The target was the MTTase N-terminal domain of tRNA-2-methylthio-N(6)-dimethylallyladenosine synthase from Thermoanaerobacter pseudethanolicus.

Target sequence: LYYHIETYGCQMNVHDSEKLAGMLEKMGYKYTENLEQADVLLFNTCAVREHAEIRVLGRVSQMKELKARNPNLIIGVSGCMMQEKNVVEAIKEKYSYIDIVFGTHNIYKFPQLLWEALN

Starting nanobody, numbered sequentially: EVQLVESGGGLVQPGRSLTLSCAASGFIVEDNIMGWYRQAPGKQRELVAAIFDILIDYADSVKGRFTISRDNAKNSIYLQMNSLRPEDTALYYCAREIVYFPDDVETYWGQGTQVTVSS

Predicted starting complex, target first:
Amino acid sequence: LYYHIETYGCQMNVHDSEKLAGMLEKMGYKYTENLEQADVLLFNTCAVREHAEIRVLGRVSQMKELKARNPNLIIGVSGCMMQEKNVVEAIKEKYSYIDIVFGTHNIYKFPQLLWEALN
Amino acid sequence: EVQLVESGGGLVQPGRSLTLSCAASGFIVEDNIMGWYRQAPGKQRELVAAIFDILIDYADSVKGRFTISRDNAKNSIYLQMNSLRPEDTALYYCAREIVYFPDDVETYWGQGTQVTVSS
């Protein structure tokens, strides 16, 4: 099983991505740079810098075709704005191919969220 | 061929309003990250506003005065500029951004439209 993480924004987001990678590796996933090989694909951003959230959403919108080619792929998006319940609901309604949306304050819940998405 | 054609610039007095338009061809505005940038003489080009889907971001210097909008039927974006100040004087560019990777963003530019705010 493989994972890939794209990190947008500042050095603090790199730290959060390292925590997510550690959780995935503890769960038996291995890192890949090849999106076509990934079983879990995460997009992590910090909300307030350089319109990073716009660029993340634009990038994630390109992943619909990747999910169509690999229906078992789990796509997750995290960021500061993902802590707002109404934002999370709006994104999930429009981007049904995104399986997991979580805020950075909920990063410790990621293993549970992944288990729920797999089951 | 991708083209971005800005219009609506001009000479205006401080406190007045202008509307900039950008007509796009060769791609669908609705499906792309679009933005307005500006470059004053001797300064670097800076983001003014960006839009993608449900997300809009503004530079701090223009919040509350400028509004970006999109008209999908005309394949165009607009910038409504209110309460104009001399420091808003710049060449204003329409932009399309394509995100390939977190640190690999390609930007397509229009030729720009001049806005001059002066008595």

Nothing was measured in the lab, and every structure and effect described here was computed.

## Mutant 1: I33F/E97H

The binder's Ile33, in CDR1, rested against target Ile54, Arg55 and Gly58. Its Glu97, in CDR3, hydrogen-bonded to target His51 and formed a salt bridge with Arg55. Predicted binding for I33F/E97H was far worse than for the starting design, which remained the baseline. The mutant could not be placed reliably on the target. Crowding by the phenyl ring or loss of the charge pair could have been responsible.

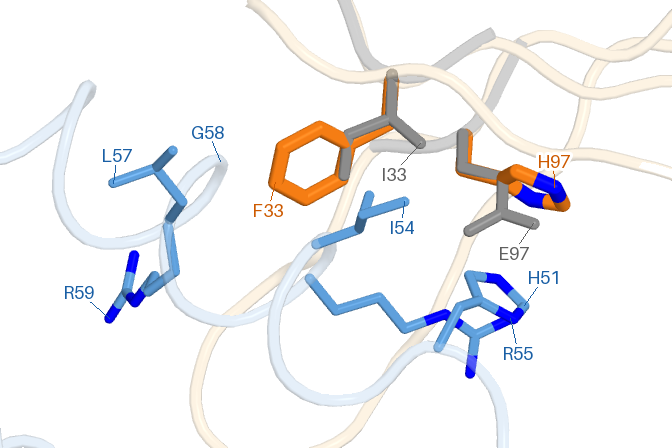
I33F/E97H is laid onto the earlier pose near target His51, Ile54 and Arg55, with old side chains gray, new ones orange and target residues blue. Dashes in these pictures mark polar contacts in a single prediction; the discussion ignores those that don't recur across predictions.

## Mutant 2: D57T

Asp57 in the binder's CDR2 lay against target His51. With D57T, the modelled complex held about as well as before. Threonine hydrogen-bonded to target Glu50 and touched His51 and Ile54, but the added contacts brought no clear benefit, and the mutation was not kept.

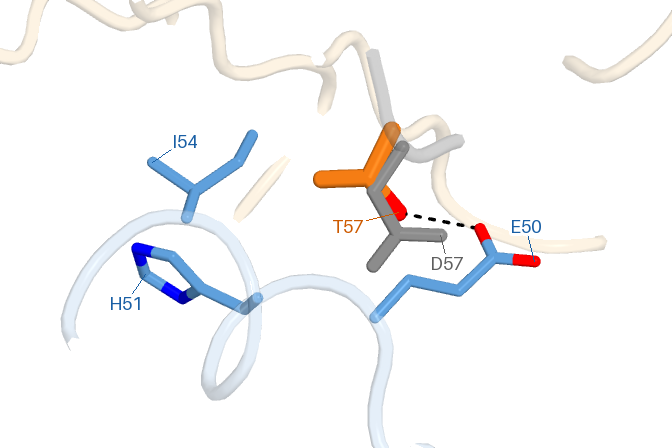
D57T is shown with target Glu50, His51 and Ile54.

## Mutant 3: A50L/D53E/V105W

In CDR2, Ala50 touched target His51, while Asp53 made a salt bridge to target Lys94 and a hydrogen bond to Tyr95. CDR3's Val105 met target Arg55. Predicted binding was diminished by A50L/D53E/V105W. The new leucine reached target Ile54, the tryptophan reached Arg49 and the glutamate kept the salt bridge. However, the bond to Tyr95 disappeared, as did that from binder Glu97 to target His51, so the larger side chains may have disturbed the fit.

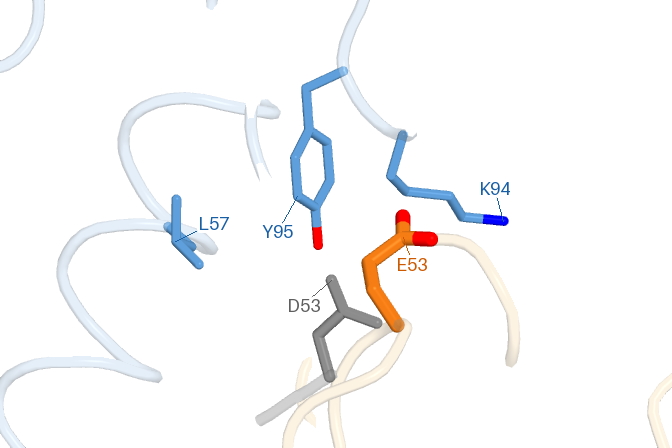
D53E is shown with target Leu57, Lys94 and Tyr95.

## Mutant 4: P102A

CDR3's Pro102 sat on the target strand formed by Glu6, Thr7 and Tyr8. P102A was notable for leaving predicted binding about the same. Alanine only grazed the strand, while binder Asp103 gained a salt bridge to target Arg49, which may have compensated. The baseline kept proline.

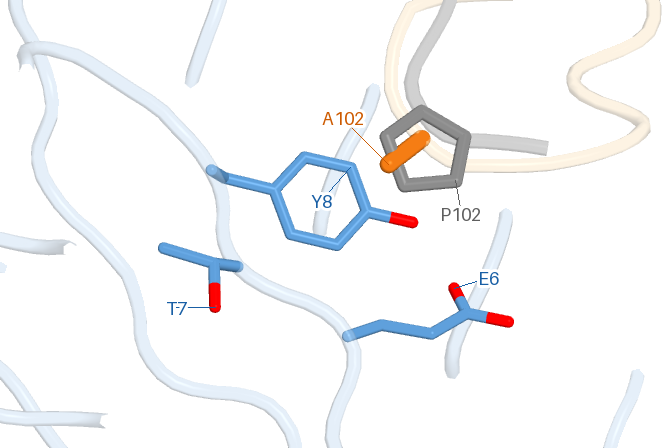
P102A is shown with target Glu6, Thr7 and Tyr8.

## Mutant 5: D53Y/L55D

Binder Asp53 engaged target Lys94 and Tyr95, and its CDR2 neighbor Leu55 lay against target Glu53, Ile54 and Leu57. Introducing D53Y/L55D brought a steep decline in predicted binding, with no dependable pose. A carboxylate would plausibly be unwelcome beside hydrophobic residues and a glutamate, although the tyrosine could also have contributed.

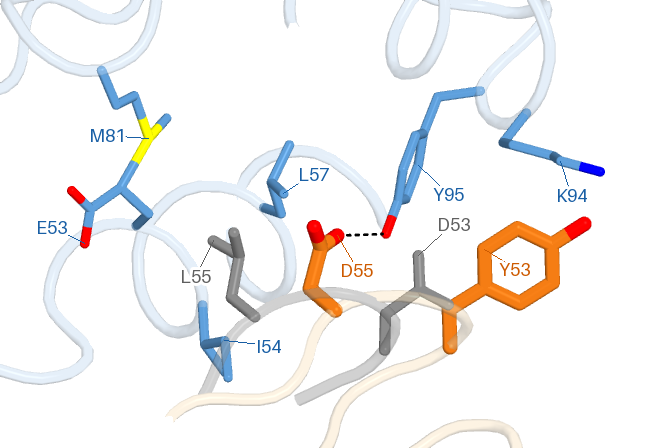
D53Y/L55D is shown with target Glu53, Ile54, Leu57, Lys94 and Tyr95.

## Mutant 6: V99Y

CDR3's Val99 nestled among target Tyr8, Arg55 and Arg59, with a backbone hydrogen bond to Gln62. V99Y made the nanobody a far worse predicted binder. No clear binding arrangement emerged, suggesting that this site had too little room for an aromatic ring.

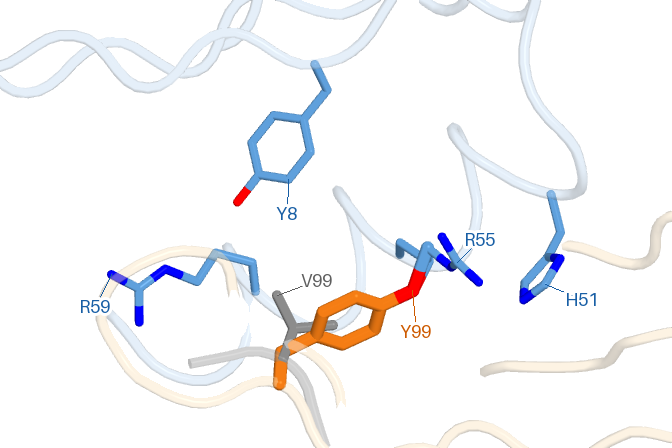
V99Y is shown with target Tyr8, Arg55 and Arg59.

## Mutant 7: I56V

CDR2's Ile56 only brushed target Ile54. Expected binding for I56V was about equal to that of the baseline, which stood. Valine was just as peripheral, so the missing methyl group probably had little to do at the interface.

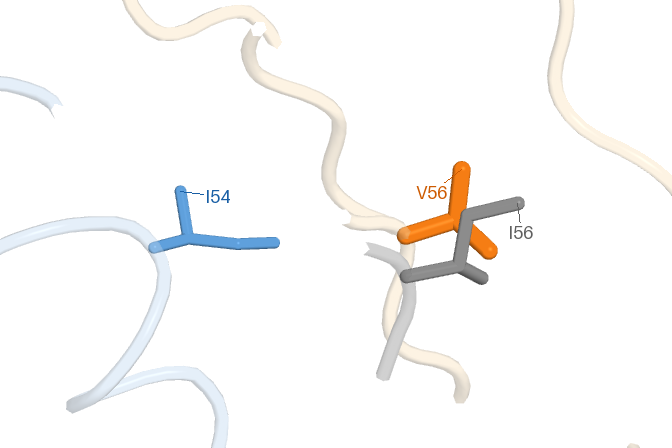
I56V is shown with target Ile54.

## Mutant 8: I54F

The binder's own Ile54, in CDR2, touched target Ala90. Owing to I54F, the modelled complex strengthened, and this mutant became the baseline. Phenylalanine kept that contact and also reached target Leu57. Its ring likely filled the hydrophobic space between these helical residues more completely.

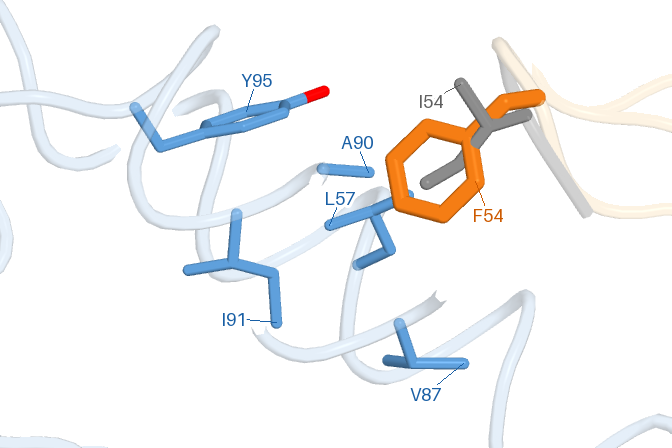
I54F is shown with target Leu57, Val87, Ala90 and Ile91.

## Mutant 9: I33Y/F101Y/P102Y

Binder Ile33 faced the target helix at Ile54, Arg55 and Gly58. In CDR3, Phe101 skimmed target Glu6, Tyr8 and Arg59, and Pro102 covered the target strand. Predicted binding was greatly diminished by I33Y/F101Y/P102Y, and the pose became uncertain. As in the first mutant, a ring at position 33 may have crowded the helix, but neither mutant isolated that effect.

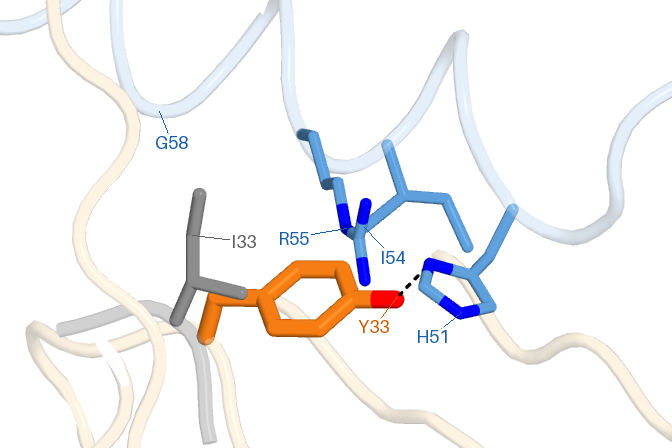
I33Y is shown with target His51, Ile54, Arg55 and Gly58.

## Mutant 10: D57L/F101M

In the current baseline, binder Asp57 touched target His51 and hydrogen-bonded to its backbone, while binder Phe101 made only glancing contact. D57L/F101M merited attention because it improved predicted binding, and both mutations were carried forward. Leucine lay against target Glu50 and His51, and methionine scarcely reached Tyr8. Removing a negative charge near Glu50 may have helped, but D57T had done that without benefit, so leucine's packing or the change at 101 may have mattered more.

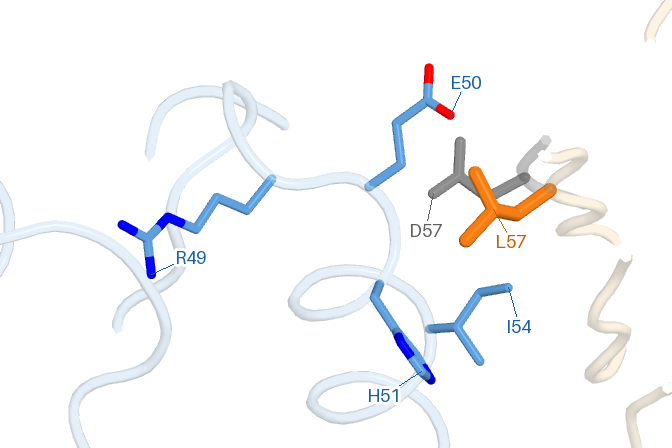
D57L is shown with target Arg49, Glu50, His51 and Ile54.

## Mutant 11: F52T/F54W/P102W

CDR2's Phe52 covered target Leu57, Gly58 and Ser61. Binder Phe54 now contacted target Leu57, Ala90 and Ile91, and binder Pro102 remained on the strand. Introducing F52T/F54W/P102W gave a large drop in expected binding and no trustworthy pose. Threonine may have left a gap over the helix, and either tryptophan may have been too bulky.

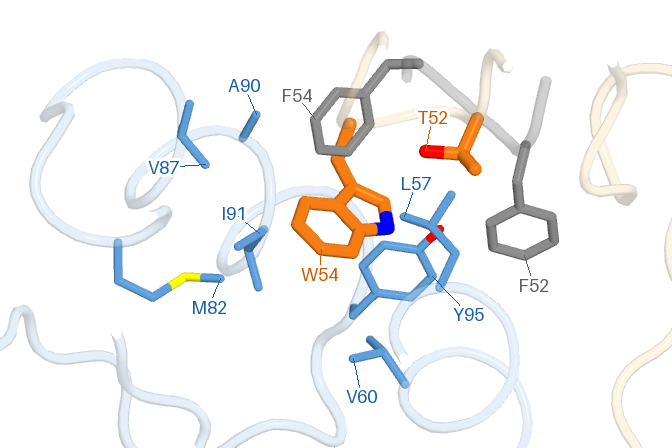
F52T/F54W is shown with target Leu57, Ala90, Ile91 and Tyr95.

## Mutant 12: D53A/L57Y/Y100L

Binder Asp53 bonded to target Lys94 and Tyr95, binder Leu57 met target Glu50 and His51, and CDR3's Tyr100 made a backbone hydrogen bond to target Arg59. D53A/L57Y/Y100L made the nanobody bind worse in the prediction. The new residues at 57 and 100 preserved their contacts, but alanine lost both polar interactions. That pointed toward position 53 without proving it responsible.

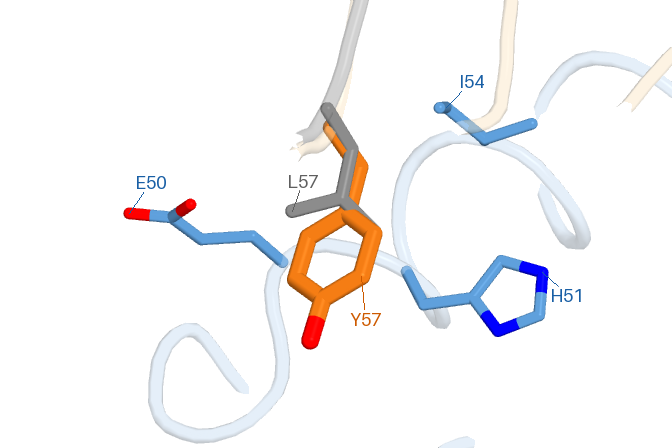
L57Y is shown with target Glu50, His51 and Ile54.

## Mutant 13: A50V/D53L/V99F

Binder Ala50 now just grazed target Ile54, binder Asp53 held target Lys94 and Tyr95, and binder Val99 sat among target Tyr8, Arg55 and Arg59. Computed binding for A50V/D53L/V99F was far worse than for the baseline. The new valine met target His51 and Ile54, leucine kept only packing against Tyr95, and phenylalanine touched Tyr8, Arg55 and Val56. The backbone bonds to target Arg59 and Gln62 vanished. A ring at 99 may have displaced CDR3, consistent with V99Y, though the other mutations could have shared the blame.

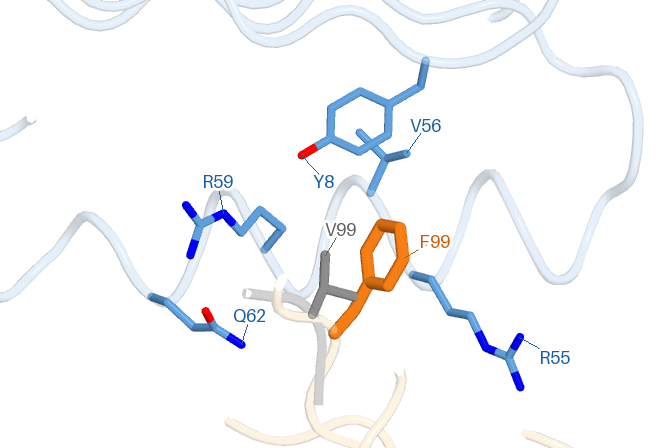
V99F is shown with target Tyr8, Arg55, Val56, Arg59 and Gln62.

## Mutant 14: L57H/Y100H/M101G

Binder Leu57 rested on target Glu50 and His51. In CDR3, Tyr100 made its backbone bond to target Arg59, and Met101 hardly touched target Tyr8. Predicted binding was enhanced by L57H/Y100H/M101G, which became the baseline. Both histidines kept the earlier contacts and glycine stayed marginal, so the contacts did not explain the gain.

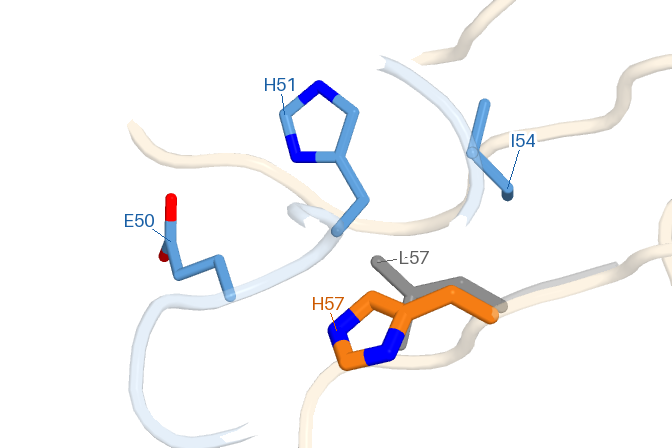
L57H is shown with target Glu50, His51 and Ile54.

## Mutant 15: D103N

CDR3's Asp103 formed a salt bridge with Arg49 in a target loop. When D103N was examined, predicted binding was essentially unaffected, and the baseline stood. Asparagine made no lasting target contact, suggesting that the bridge contributed little.

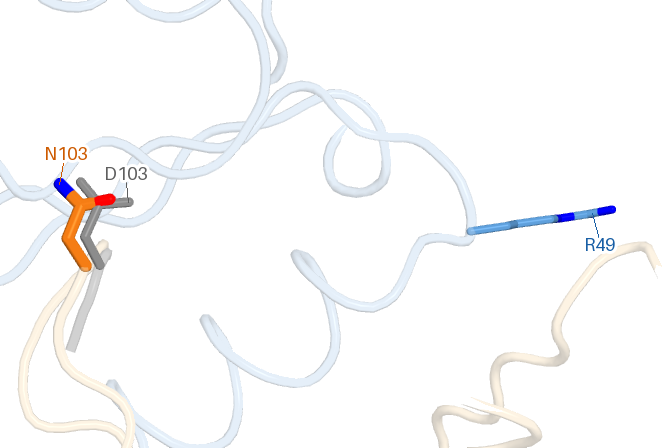
D103N is shown with target Arg49.

## Mutant 16: D53S

Binder Asp53 still paired with target Lys94 and hydrogen-bonded to Tyr95. D53S was instructive because it hardly moved predicted binding, though it was not adopted. Serine lost the salt bridge but kept the hydrogen bond. Glutamate, alanine and leucine had all lost that bond in poorer mutants, so it may have been the more valuable interaction.

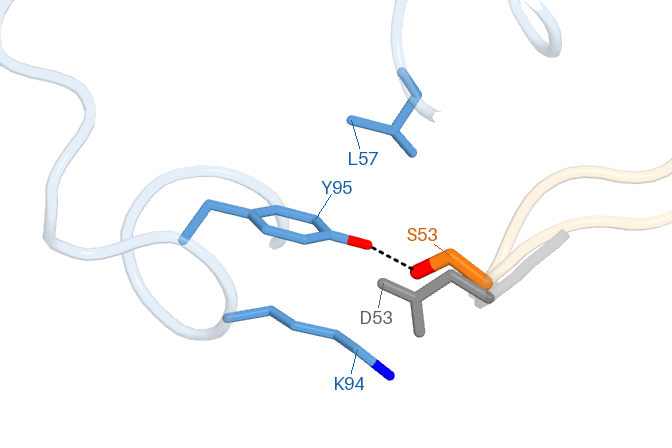
D53S is shown with target Leu57, Lys94 and Tyr95.

## Mutant 17: D103E

This mutation lengthened binder Asp103, the partner of target Arg49, while preserving its charge. Introducing D103E produced no real shift in expected binding, and aspartate stayed. Glutamate found no stable partner, again implying a dispensable bridge.

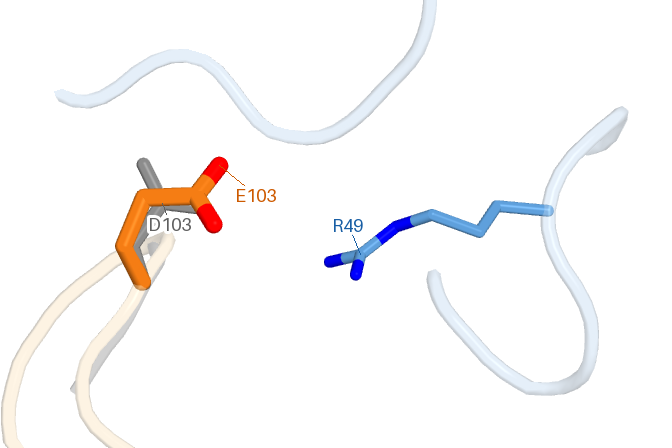
D103E is shown with target Arg49.

## Mutant 18: P102I

Binder Pro102 lay along target Glu6, Thr7 and Tyr8. P102I made the nanobody a worse predicted binder. Isoleucine retained Glu6 and Tyr8 but lost Thr7. Since alanine had earlier been tolerated with even less contact, awkward branched bulk was a likelier cause than lost packing.

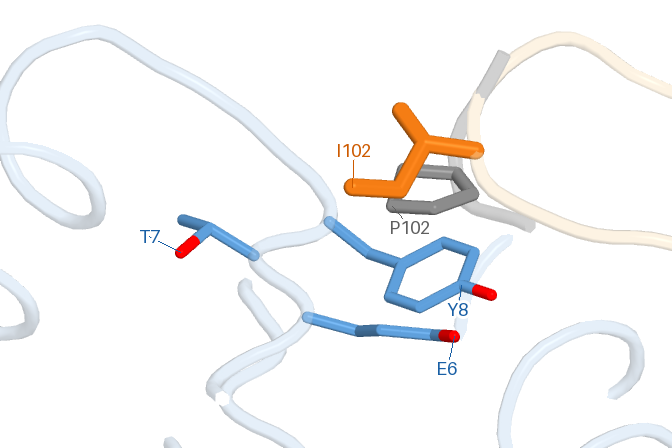
P102I is shown with target Glu6, Thr7 and Tyr8.

## Mutant 19: A50Y

Binder Ala50 sat against target His51. Predicted binding for A50Y was worse than for the baseline. Tyrosine added contact with target Ile54 and a hydrogen bond to Arg55, but binder Glu97 lost its bond to target His51, as in the mutant containing A50L. Bulk here probably disrupted more than it added.

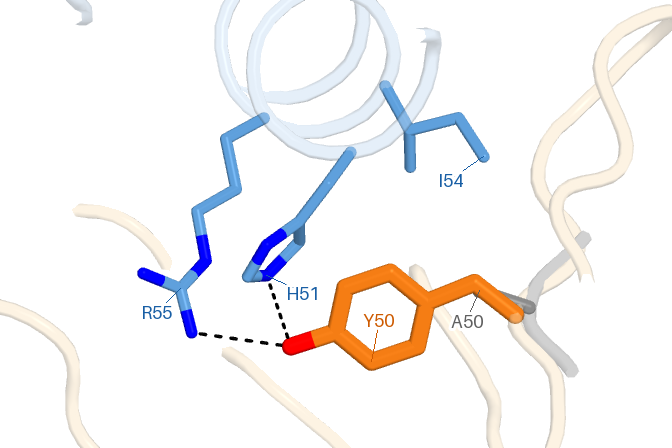
A50Y is shown with target His51, Ile54 and Arg55.

## The best design

Mutant 14 was the best overall. It differed from the start by I54F/D57H/Y100H/F101G and was predicted to bind far better, with a confidently modelled interface.

Final sequence: EVQLVESGGGLVQPGRSLTLSCAASGFIVEDNIMGWYRQAPGKQRELVAAIFDFLIHYADSVKGRFTISRDNAKNSIYLQMNSLRPEDTALYYCAREIVHGPDDVETYWGQGTQVTVSS

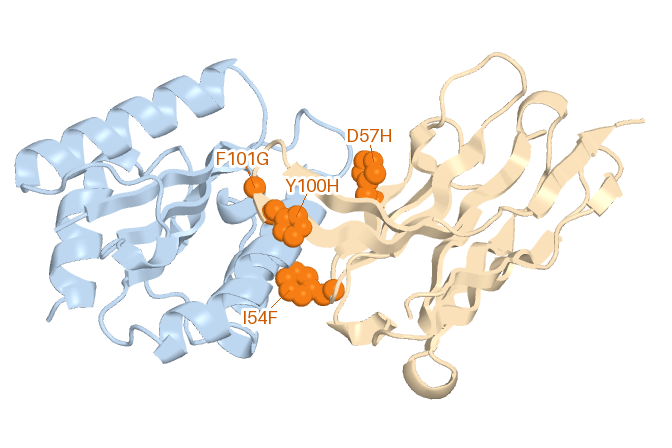
The final complex is shown with the target pale blue, the binder pale orange and side chains that differ from the start as orange spheres.

## What this target wanted

The predictions favored hydrophobic coverage of the target helix around Ile54, Leu57 and Gly58, supplied by binder Ile33, Phe52 and Leu55. Phenylalanine at binder position 54 linked that helix to target Ala90 and Ile91, and was the only mutation that helped on its own. CDR3 fared best with a compact valine at 99, intact backbone bonds to target Arg59 and Gln62, and proline or alanine at 102.

Among polar contacts, the favored designs kept binder Glu97 against target His51 and Arg55, and a short hydrogen-bonding residue at 53, aspartate or serine, facing target Tyr95. The salt bridges to target Lys94 and Arg49 each appeared optional, and binder positions 56, 57, 100, 101 and 103 accepted substitutions.

The predictions disfavored added bulk at binder positions 50, 99 and 102. Aromatic rings at 33, a negative charge at 55 and loss of the ring at 52 also looked risky, although these were seen only alongside other mutations.